Scientist: The target is a bacterial Hsp20/alpha crystallin family protein: MHPETIAEIEREIARLRRRHAALMREWPDARELVARWAAEATGLCWFVPLEDVVESDIDVEITSEVLVVRAERTWPEPAVLVGILPVPRGFDPEHAVIRFTRETLEVRVRRIHPGTT

The starting nanobody, numbered sequentially along its chain, is: QVQLVESGGGLVQTGDSLRLSCAASGRTFENTNMGWFRQAPGKERELVAAIHRSGSTTYYADFAKGRFTISRDNAKNMLYLRMSSLKPEDTAVYYCAASEGVTLGFGIRKYDYWGQGTQVTVSS

This is the structural model for those sequences.
Amino acid sequence: MHPETIAEIEREIARLRRRHAALMREWPDARELVARWAAEATGLCWFVPLEDVVESDIDVEITSEVLVVRAERTWPEPAVLVGILPVPRGFDPEHAVIRFTRETLEVRVRRIHPGTT
Amino acid sequence: QVQLVESGGGLVQTGDSLRLSCAASGRTFENTNMGWFRQAPGKERELVAAIHRSGSTTYYADFAKGRFTISRDNAKNMLYLRMSSLKPEDTAVYYCAASEGVTLGFGIRKYDYWGQGTQVTVSS
């Protein structure tokens, strides 16, 4: 059974955050991004506000359990911004659609069909 | 070293569709993230779409959403851009680009290899 409820998804996100907590040590001077998520019929969507960041200064690393968003901001105050976006079971991090609109990065990760792991 | 050669550009009318192709040669095409960029006269080169080396994760610039589709065929070492509902503002030289980095980058500085470009002209 895959996590299908909001509560199950929330518990898996919290677990993955604890499992990957040490990744932020790779960027000790970075500010951690605050991101929100929503479950949709087709997948999990992460919303990552990136105010004052230009598209060309964003990159995303894709792993089996998390997506790592990195951004550099030069104005109004310089910052390196890093967000670690959990991808719980039932969603495929290698099958995602990424958009940057209105200073928000949206990462939509496709739902895996029931019965697959 | 990766060499990239674009093809499929040309003159089309508003509303037409066009498919661009990029043939890659070199060592490890399947290990590269790839993208399409475009440059209109007097403007900076801009990202159109990017695709992860796995072929399933994609990014689209806002102007391309819903009209353009990036895809790749790692068996044939090909990258594609299918463009539909073309507009005069899509007129540009289109460039294929590849990166050996692990991250999917959205700016020109993240891409190591570039083709010479193919012209797309959309008339009213």
């Amino acid at each position: 059974m895959h996590p299908e409820t909001i509560a199950e998804i929330e518990r898996e996100i919290a677990r993955l955050r604890r499992r990957h907590a040490a990744l932020m040590r790779e960027w000790p001077d970075a500010r951690e991004l605050v991101a929100r998520w929503a479950a949709e019929a087709t997948g999990l969507c992460w919303f990552v506000p990136l105010e004052d960041v230009v598209e060309s200064d964003i990159d995303v690393e894709i792993t089996s359990e998390v997506l790592v968003v990195r951004a550099e901001r030069t104005w109004p105050e310089p910052a390196v911004l890093v967000g670690i976006l959990p991808v719980p079971r039932g969603f495929d991090p290698e099958h995602a659609v990424i958009r940057f609109t209105r200073e928000t990065l949206e990462v939509r990760v496709r739902r895996i069909h029931p019965g697959t792991t | 070293q990766v060499q990239l050669v674009e093809s499929g550009g040309g003159l089309v009318q508003t509303g037409d569709s066009l498919r661009l192709s990029c043939a890659a040669s070199g060592r490890t095409f399947e290990n590269t993230n790839m993208g399409w960029f475009r440059q209109a006269p007097g403007k900076e080169r801009e990202l159109v779409a990017a695709i992860h080396r796995s072929g399933s994760t994609t990014y689209y610039a806002d102007f391309a959403k819903g009209r353009f589709t990036i895809s790749r065929d790692n068996a044939k070492n090909m990258l594609y851009l299918r463009m539909s509902s073309l507009k005069p503002e899509d007129t540009a030289v289109y460039y294929c680009a590849a990166s050996e980095g692990v991250t999917l980058g959205f700016g020109i500085r993240k891409y190591d290899y570039w083709g010479q470009g193919t012209q797309v002209t959309v008339s009213s």

All structures and changes in binding here are computed, not measured.

Is the predicted effect of the binder mutation Thr57→Val on affinity positive, negative or null?

Colleague: Positive, and large. In CDR2, Thr57 rests against target Ile62 and Ala96 and hydrogen-bonds to the backbone of Glu94 and Ala96. Valine gives up those bonds but contacts all three residues plus Ile98, while binder Ser56 gains a backbone bond to target Ala96. This largely nonpolar patch seems to prefer a methyl to a hydroxyl. The candidate becomes the parent sequence.

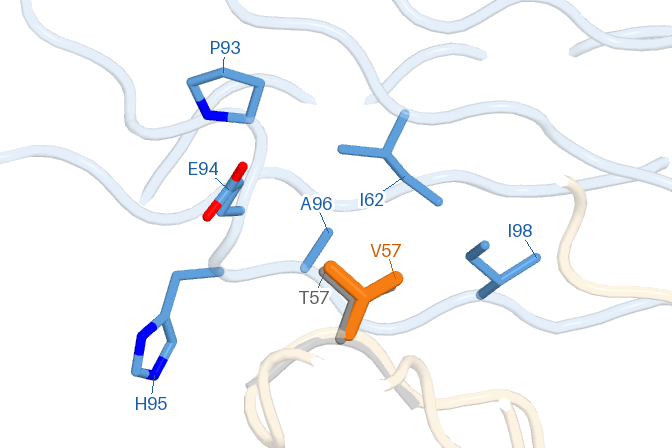
Thr57→Val near Ile62, Glu94, Ala96 and Ile98, with the old side chain gray, the new one orange and target residues blue. In every panel, a dashed line is a polar contact in that particular model; the description keeps to bonds found in a majority of the models.

Scientist: Can you tell me whether Gly107→Ala improves affinity?

Colleague: No, predicted affinity drops sharply. Gly107, in CDR3, only grazes the target's Ser56, and with alanine the binder has no reliable placement. That slight contact doesn't explain the loss; perhaps the loop needs a backbone shape that glycine adopts more easily.

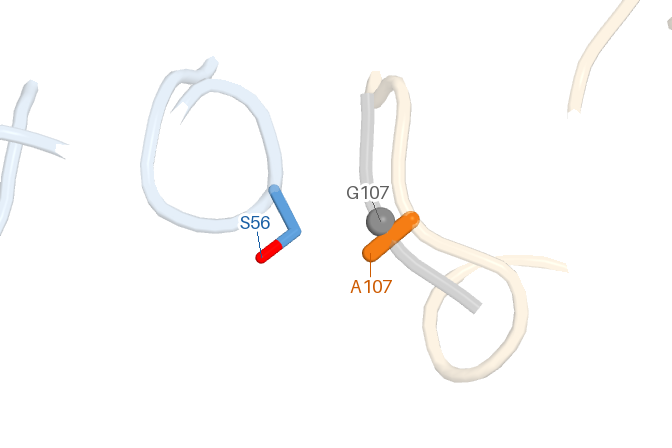
Gly107→Ala beside the target's Ser56.

Scientist: Would the Tyr59→Arg candidate bind less well than the parent sequence?

Colleague: Yes, far less well, by prediction. Tyr59 in CDR2 hydrogen-bonds to target Glu55 and lies against it, Ile98, Arg99 and Phe100. Arginine yields no convincing complex, plausibly because it removes the ring and brings positive charge near target Arg99.

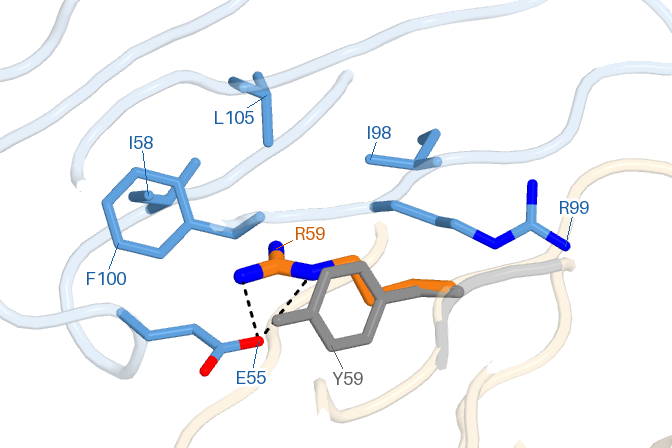
Tyr59→Arg among target Glu55, Ile98, Arg99 and Phe100.

Scientist: Is binding lower or higher after Leu104→Thr together with Gly105→Pro?

Colleague: Much lower, as modelled. In the parent's CDR3, Leu104 forms a backbone hydrogen bond with target Val60, and Gly105 brushes target Ile58 and Asp59. How the candidate would sit is uncertain. Both new residues restrict the backbone and might disturb pairing with this strand, but their effects can't be separated.

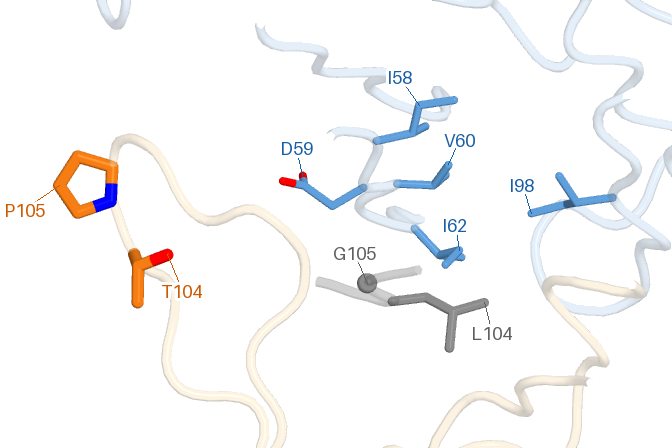
Leu104→Thr and Gly105→Pro, laid onto the parent's pose, near target Ile58, Asp59 and Val60.

Scientist: Does the nanobody bind better with Phe106→Tyr?

Colleague: No, it is predicted to bind far worse. Phe106 in CDR3 nestles against target Glu55, Ile58 and Ile98, with a backbone bond to Ile58. No dependable arrangement emerges for tyrosine, suggesting that this site lacks the room or a suitable partner for an added hydroxyl.

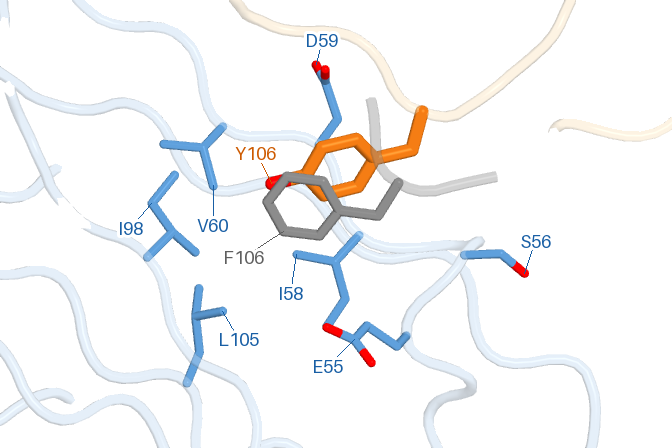
Phe106→Tyr among target Glu55, Ile58, Val60 and Ile98.

Scientist: How do Thr58→Val and Thr103→Ala together alter recognition of the target?

Colleague: Predicted recognition improves. In CDR2, Val58 keeps threonine's backbone bonds to target Ala96 and Ile98 and adds nonpolar contact with Val97. In CDR3, Ala103 touches target Asp59 and Glu61, as threonine does. Binder Val102 also gains contact with target Glu61, while binder Val57 loses Ile98. The Val97 contact may help, but neither mutation can be credited alone. Both enter the parent sequence.

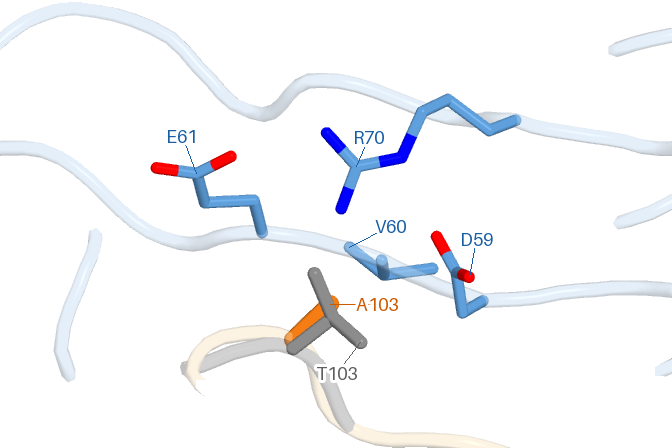
Thr103→Ala near target Asp59, Val60, Glu61 and Arg70.

Scientist: Is the effect of Phe106→Leu on affinity positive, negative or null?

Colleague: Negative, in the prediction. Leucine retains contact with target Glu55 and Ile58 and the backbone bond, but misses Val60 and Ile98, which phenylalanine reaches in the current parent. It appears too small to span this hydrophobic patch.

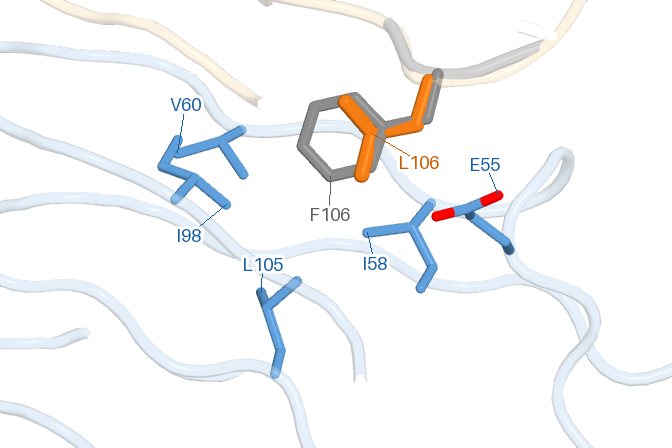
Phe106→Leu with target Glu55, Ile58, Val60 and Ile98.

Scientist: Does Val58→Tyr improve affinity?

Colleague: No, computed affinity falls steeply. Tyrosine trades contact with target Val97 for Ile98, keeping the backbone bond to Ile98 but losing that to Ala96. Binder Ser56 also loses its Ala96 bond, and binder His52 and Val57 leave target Ile62. New contacts from binder Leu104, Phe106 and Lys110 don't compensate. The bulky ring may unseat CDR2.

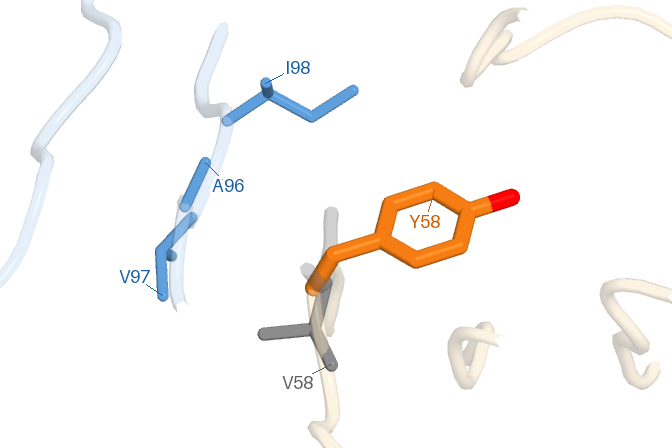
Val58→Tyr alongside target Ala96, Val97 and Ile98.

Scientist: Would the Val57→Leu candidate bind less well than the parent sequence?

Colleague: Yes, weaker binding is expected. Leucine keeps target Ile62 and Ala96, gains Val60 and Ile98, and loses Glu94. Its neighbours rearrange: binder His52 leaves target Ile62 to hydrogen-bond with Glu61, which also gains a salt bridge from binder Arg53 but loses contact with binder Val102. The contacts give no clear cause, though the longer side chain may shift the loop.

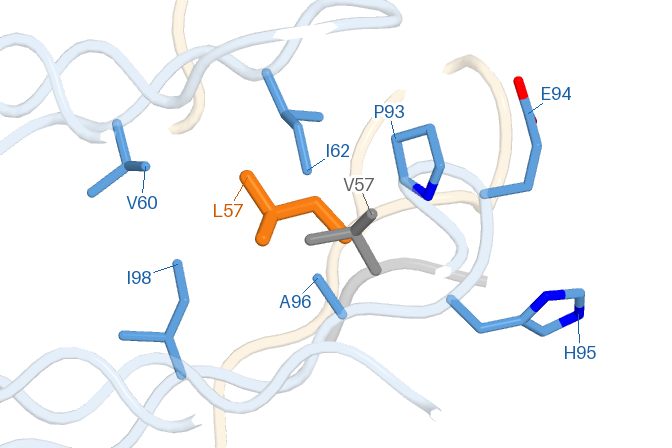
Val57→Leu among target Val60, Ile62, Ala96 and Ile98.

Scientist: Is binding lower or higher after Ala103→Arg?

Colleague: Lower, by prediction. Where alanine simply touches target Asp59 and Glu61, arginine forms salt bridges with both and reaches Val60. However, it approaches target Arg70, and binder Phe106 loses contact with Val60. Repulsion and the cost of immobilising a long, charged side chain may outweigh the bridges.

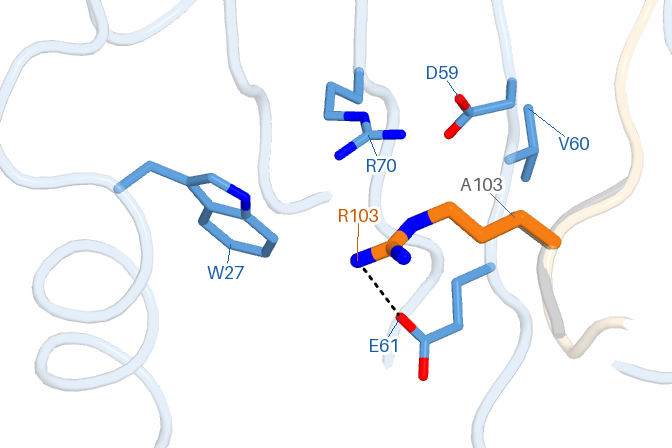
Ala103→Arg near target Asp59, Glu61 and Arg70.

Scientist: Does the nanobody bind better with Leu104→Tyr?

Colleague: No, modelled binding is much worse. Leucine pairs its backbone with target Val60, whereas the tyrosine candidate can't be placed with confidence. A large, polar-tipped ring may fit poorly between the target's strands.

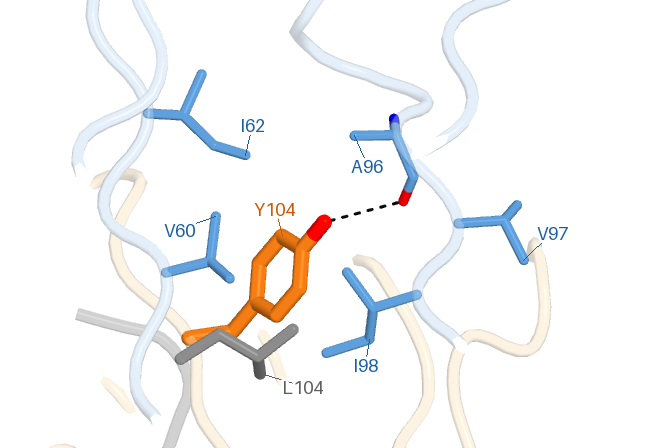
Leu104→Tyr near target Val60, Ile62 and Ile98.

Scientist: How does Leu104→Val alter recognition?

Colleague: Predicted recognition worsens greatly. The backbone bond to target Val60 survives, but binder Ser56 loses its contact with target His95 and its bond to Ala96, and binder Val57 loses target Ile62. Taken with tyrosine, this suggests that leucine's particular shape matters, perhaps in seating CDR2.

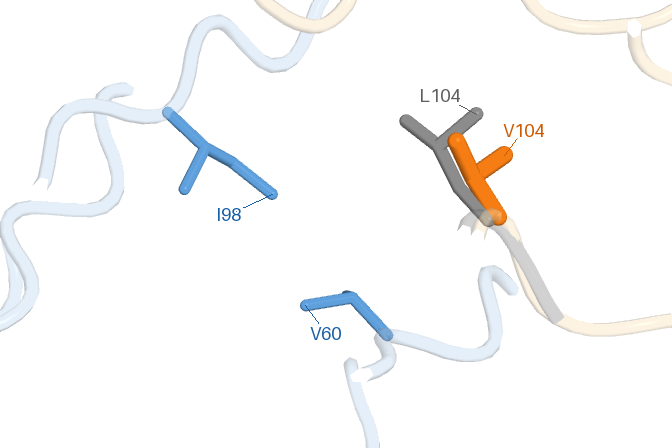
Leu104→Val beside target Val60 and Ile98.

Scientist: Is the combined effect of Val58→Tyr and Tyr59→Phe positive, negative or null?

Colleague: Strongly negative for predicted affinity. The parent uses these positions to lie along target Ala96 through Phe100, and the candidate finds no trustworthy fit. Phenylalanine lacks the hydroxyl for bonding to target Glu55, but Val58→Tyr is very damaging alone, so that hydroxyl's value remains unknown.

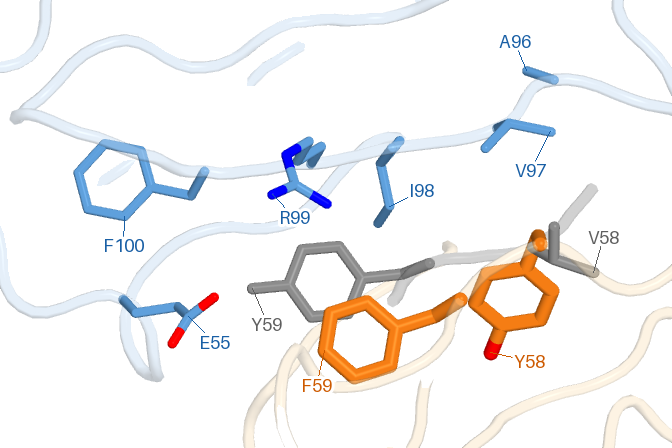
Val58→Tyr and Tyr59→Phe with target Glu55 and Ala96 through Phe100.

Scientist: Can you tell me whether Ser54→Val improves affinity?

Colleague: No, predicted affinity is about steady. Either residue at this CDR2 position only skims target Glu94, which probably explains the tolerance, although binder Phe106 loses contact with target Val60. The parent sequence keeps serine.

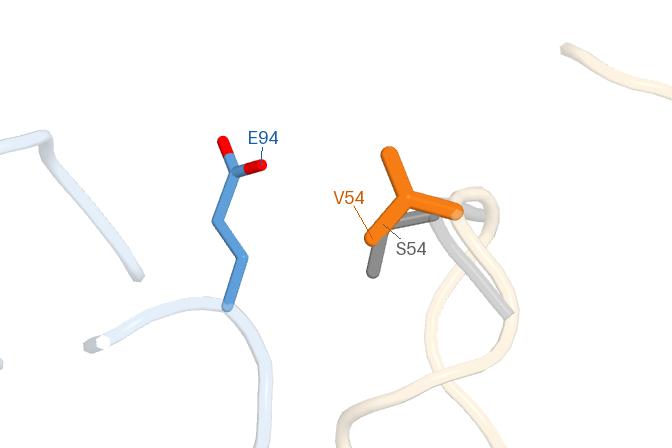
Ser54→Val near target Glu94.

Scientist: Would the binder's Ser56→Gly mutation leave it binding less well?

Colleague: No, it is expected to bind better. Glycine gives up serine's contact with target His95 but keeps the backbone bond to Ala96. Binder Val57 regains target Ile98, while binder Phe106 loses Val60. Glycine's flexibility may let CDR2 settle against the strand. This candidate becomes the parent sequence.

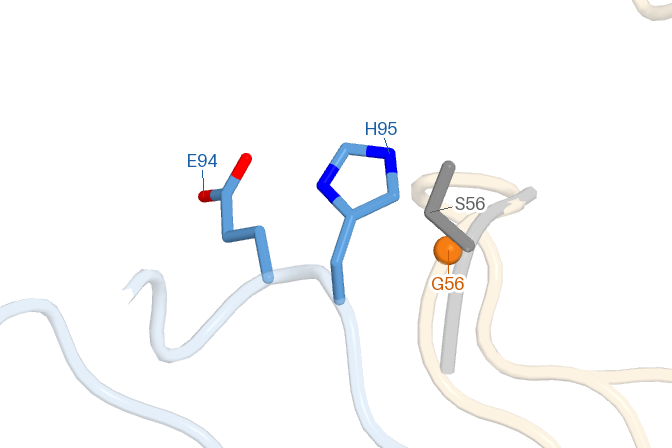
Binder Ser56→Gly beside target Glu94 and His95.

Scientist: Is binding lower or higher after Gly56→Pro?

Colleague: Lower, as computed. Proline keeps the bond to target Ala96 and restores contact with His95, but binder Val57 loses target Ile98 again. As with serine, touching His95 seems to be worth less than the fit glycine allows.

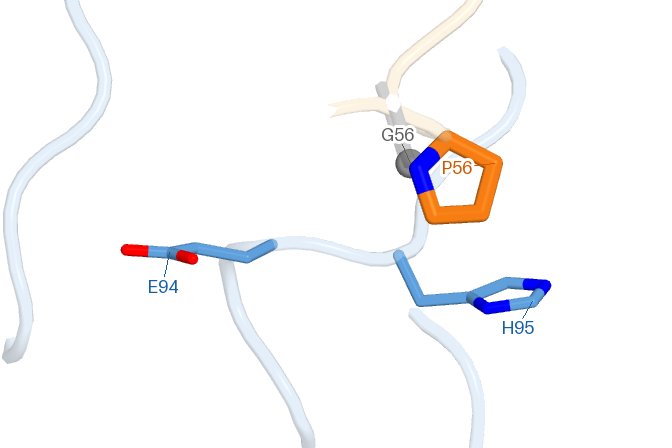
Gly56→Pro beside target Glu94 and His95.

Scientist: Which candidate is best overall?

Colleague: The one carrying Ser56→Gly, Thr57→Val, Thr58→Val and Thr103→Ala. It has a confidently modelled interface and is predicted to bind far better than the starting nanobody: QVQLVESGGGLVQTGDSLRLSCAASGRTFENTNMGWFRQAPGKERELVAAIHRSGGVVYYADFAKGRFTISRDNAKNMLYLRMSSLKPEDTAVYYCAASEGVALGFGIRKYDYWGQGTQVTVSS

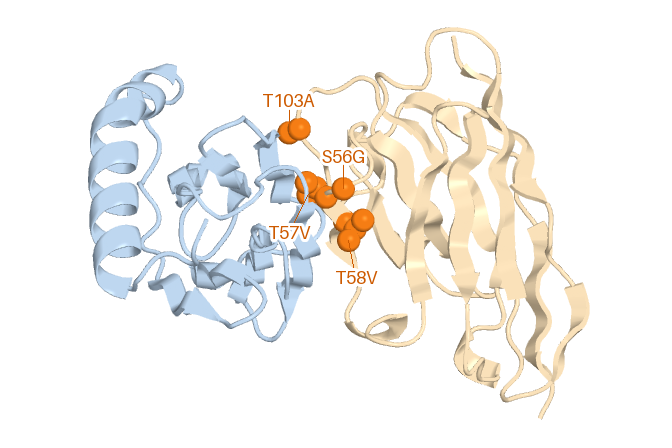
The whole final complex, with the target pale blue, the binder pale orange and side chains that differ from the start as orange spheres.

Scientist: What does this target want from a binder?

Colleague: The predictions favor backbone pairing with two target strands, supported by closely fitted, mostly nonpolar side chains. Along target Ala96 to Phe100, they favor glycine at binder position 56, compact valine at 57 and tyrosine at 59. Valine at 58 and alanine at 103 are favored as a pair. Along target Ile58 to Ile62, they favor binder Leu104 and Phe106, followed by Gly107, with binder Lys110 forming a salt bridge to target Asp59.

They disfavor proline at binder position 56, leucine at 57, tyrosine at 58, either shrinking or enlarging 104 or 106, and arginine at 59 or 103, even with acidic target residues nearby. Extra contacts seem to count for little if they disturb how the two loops sit.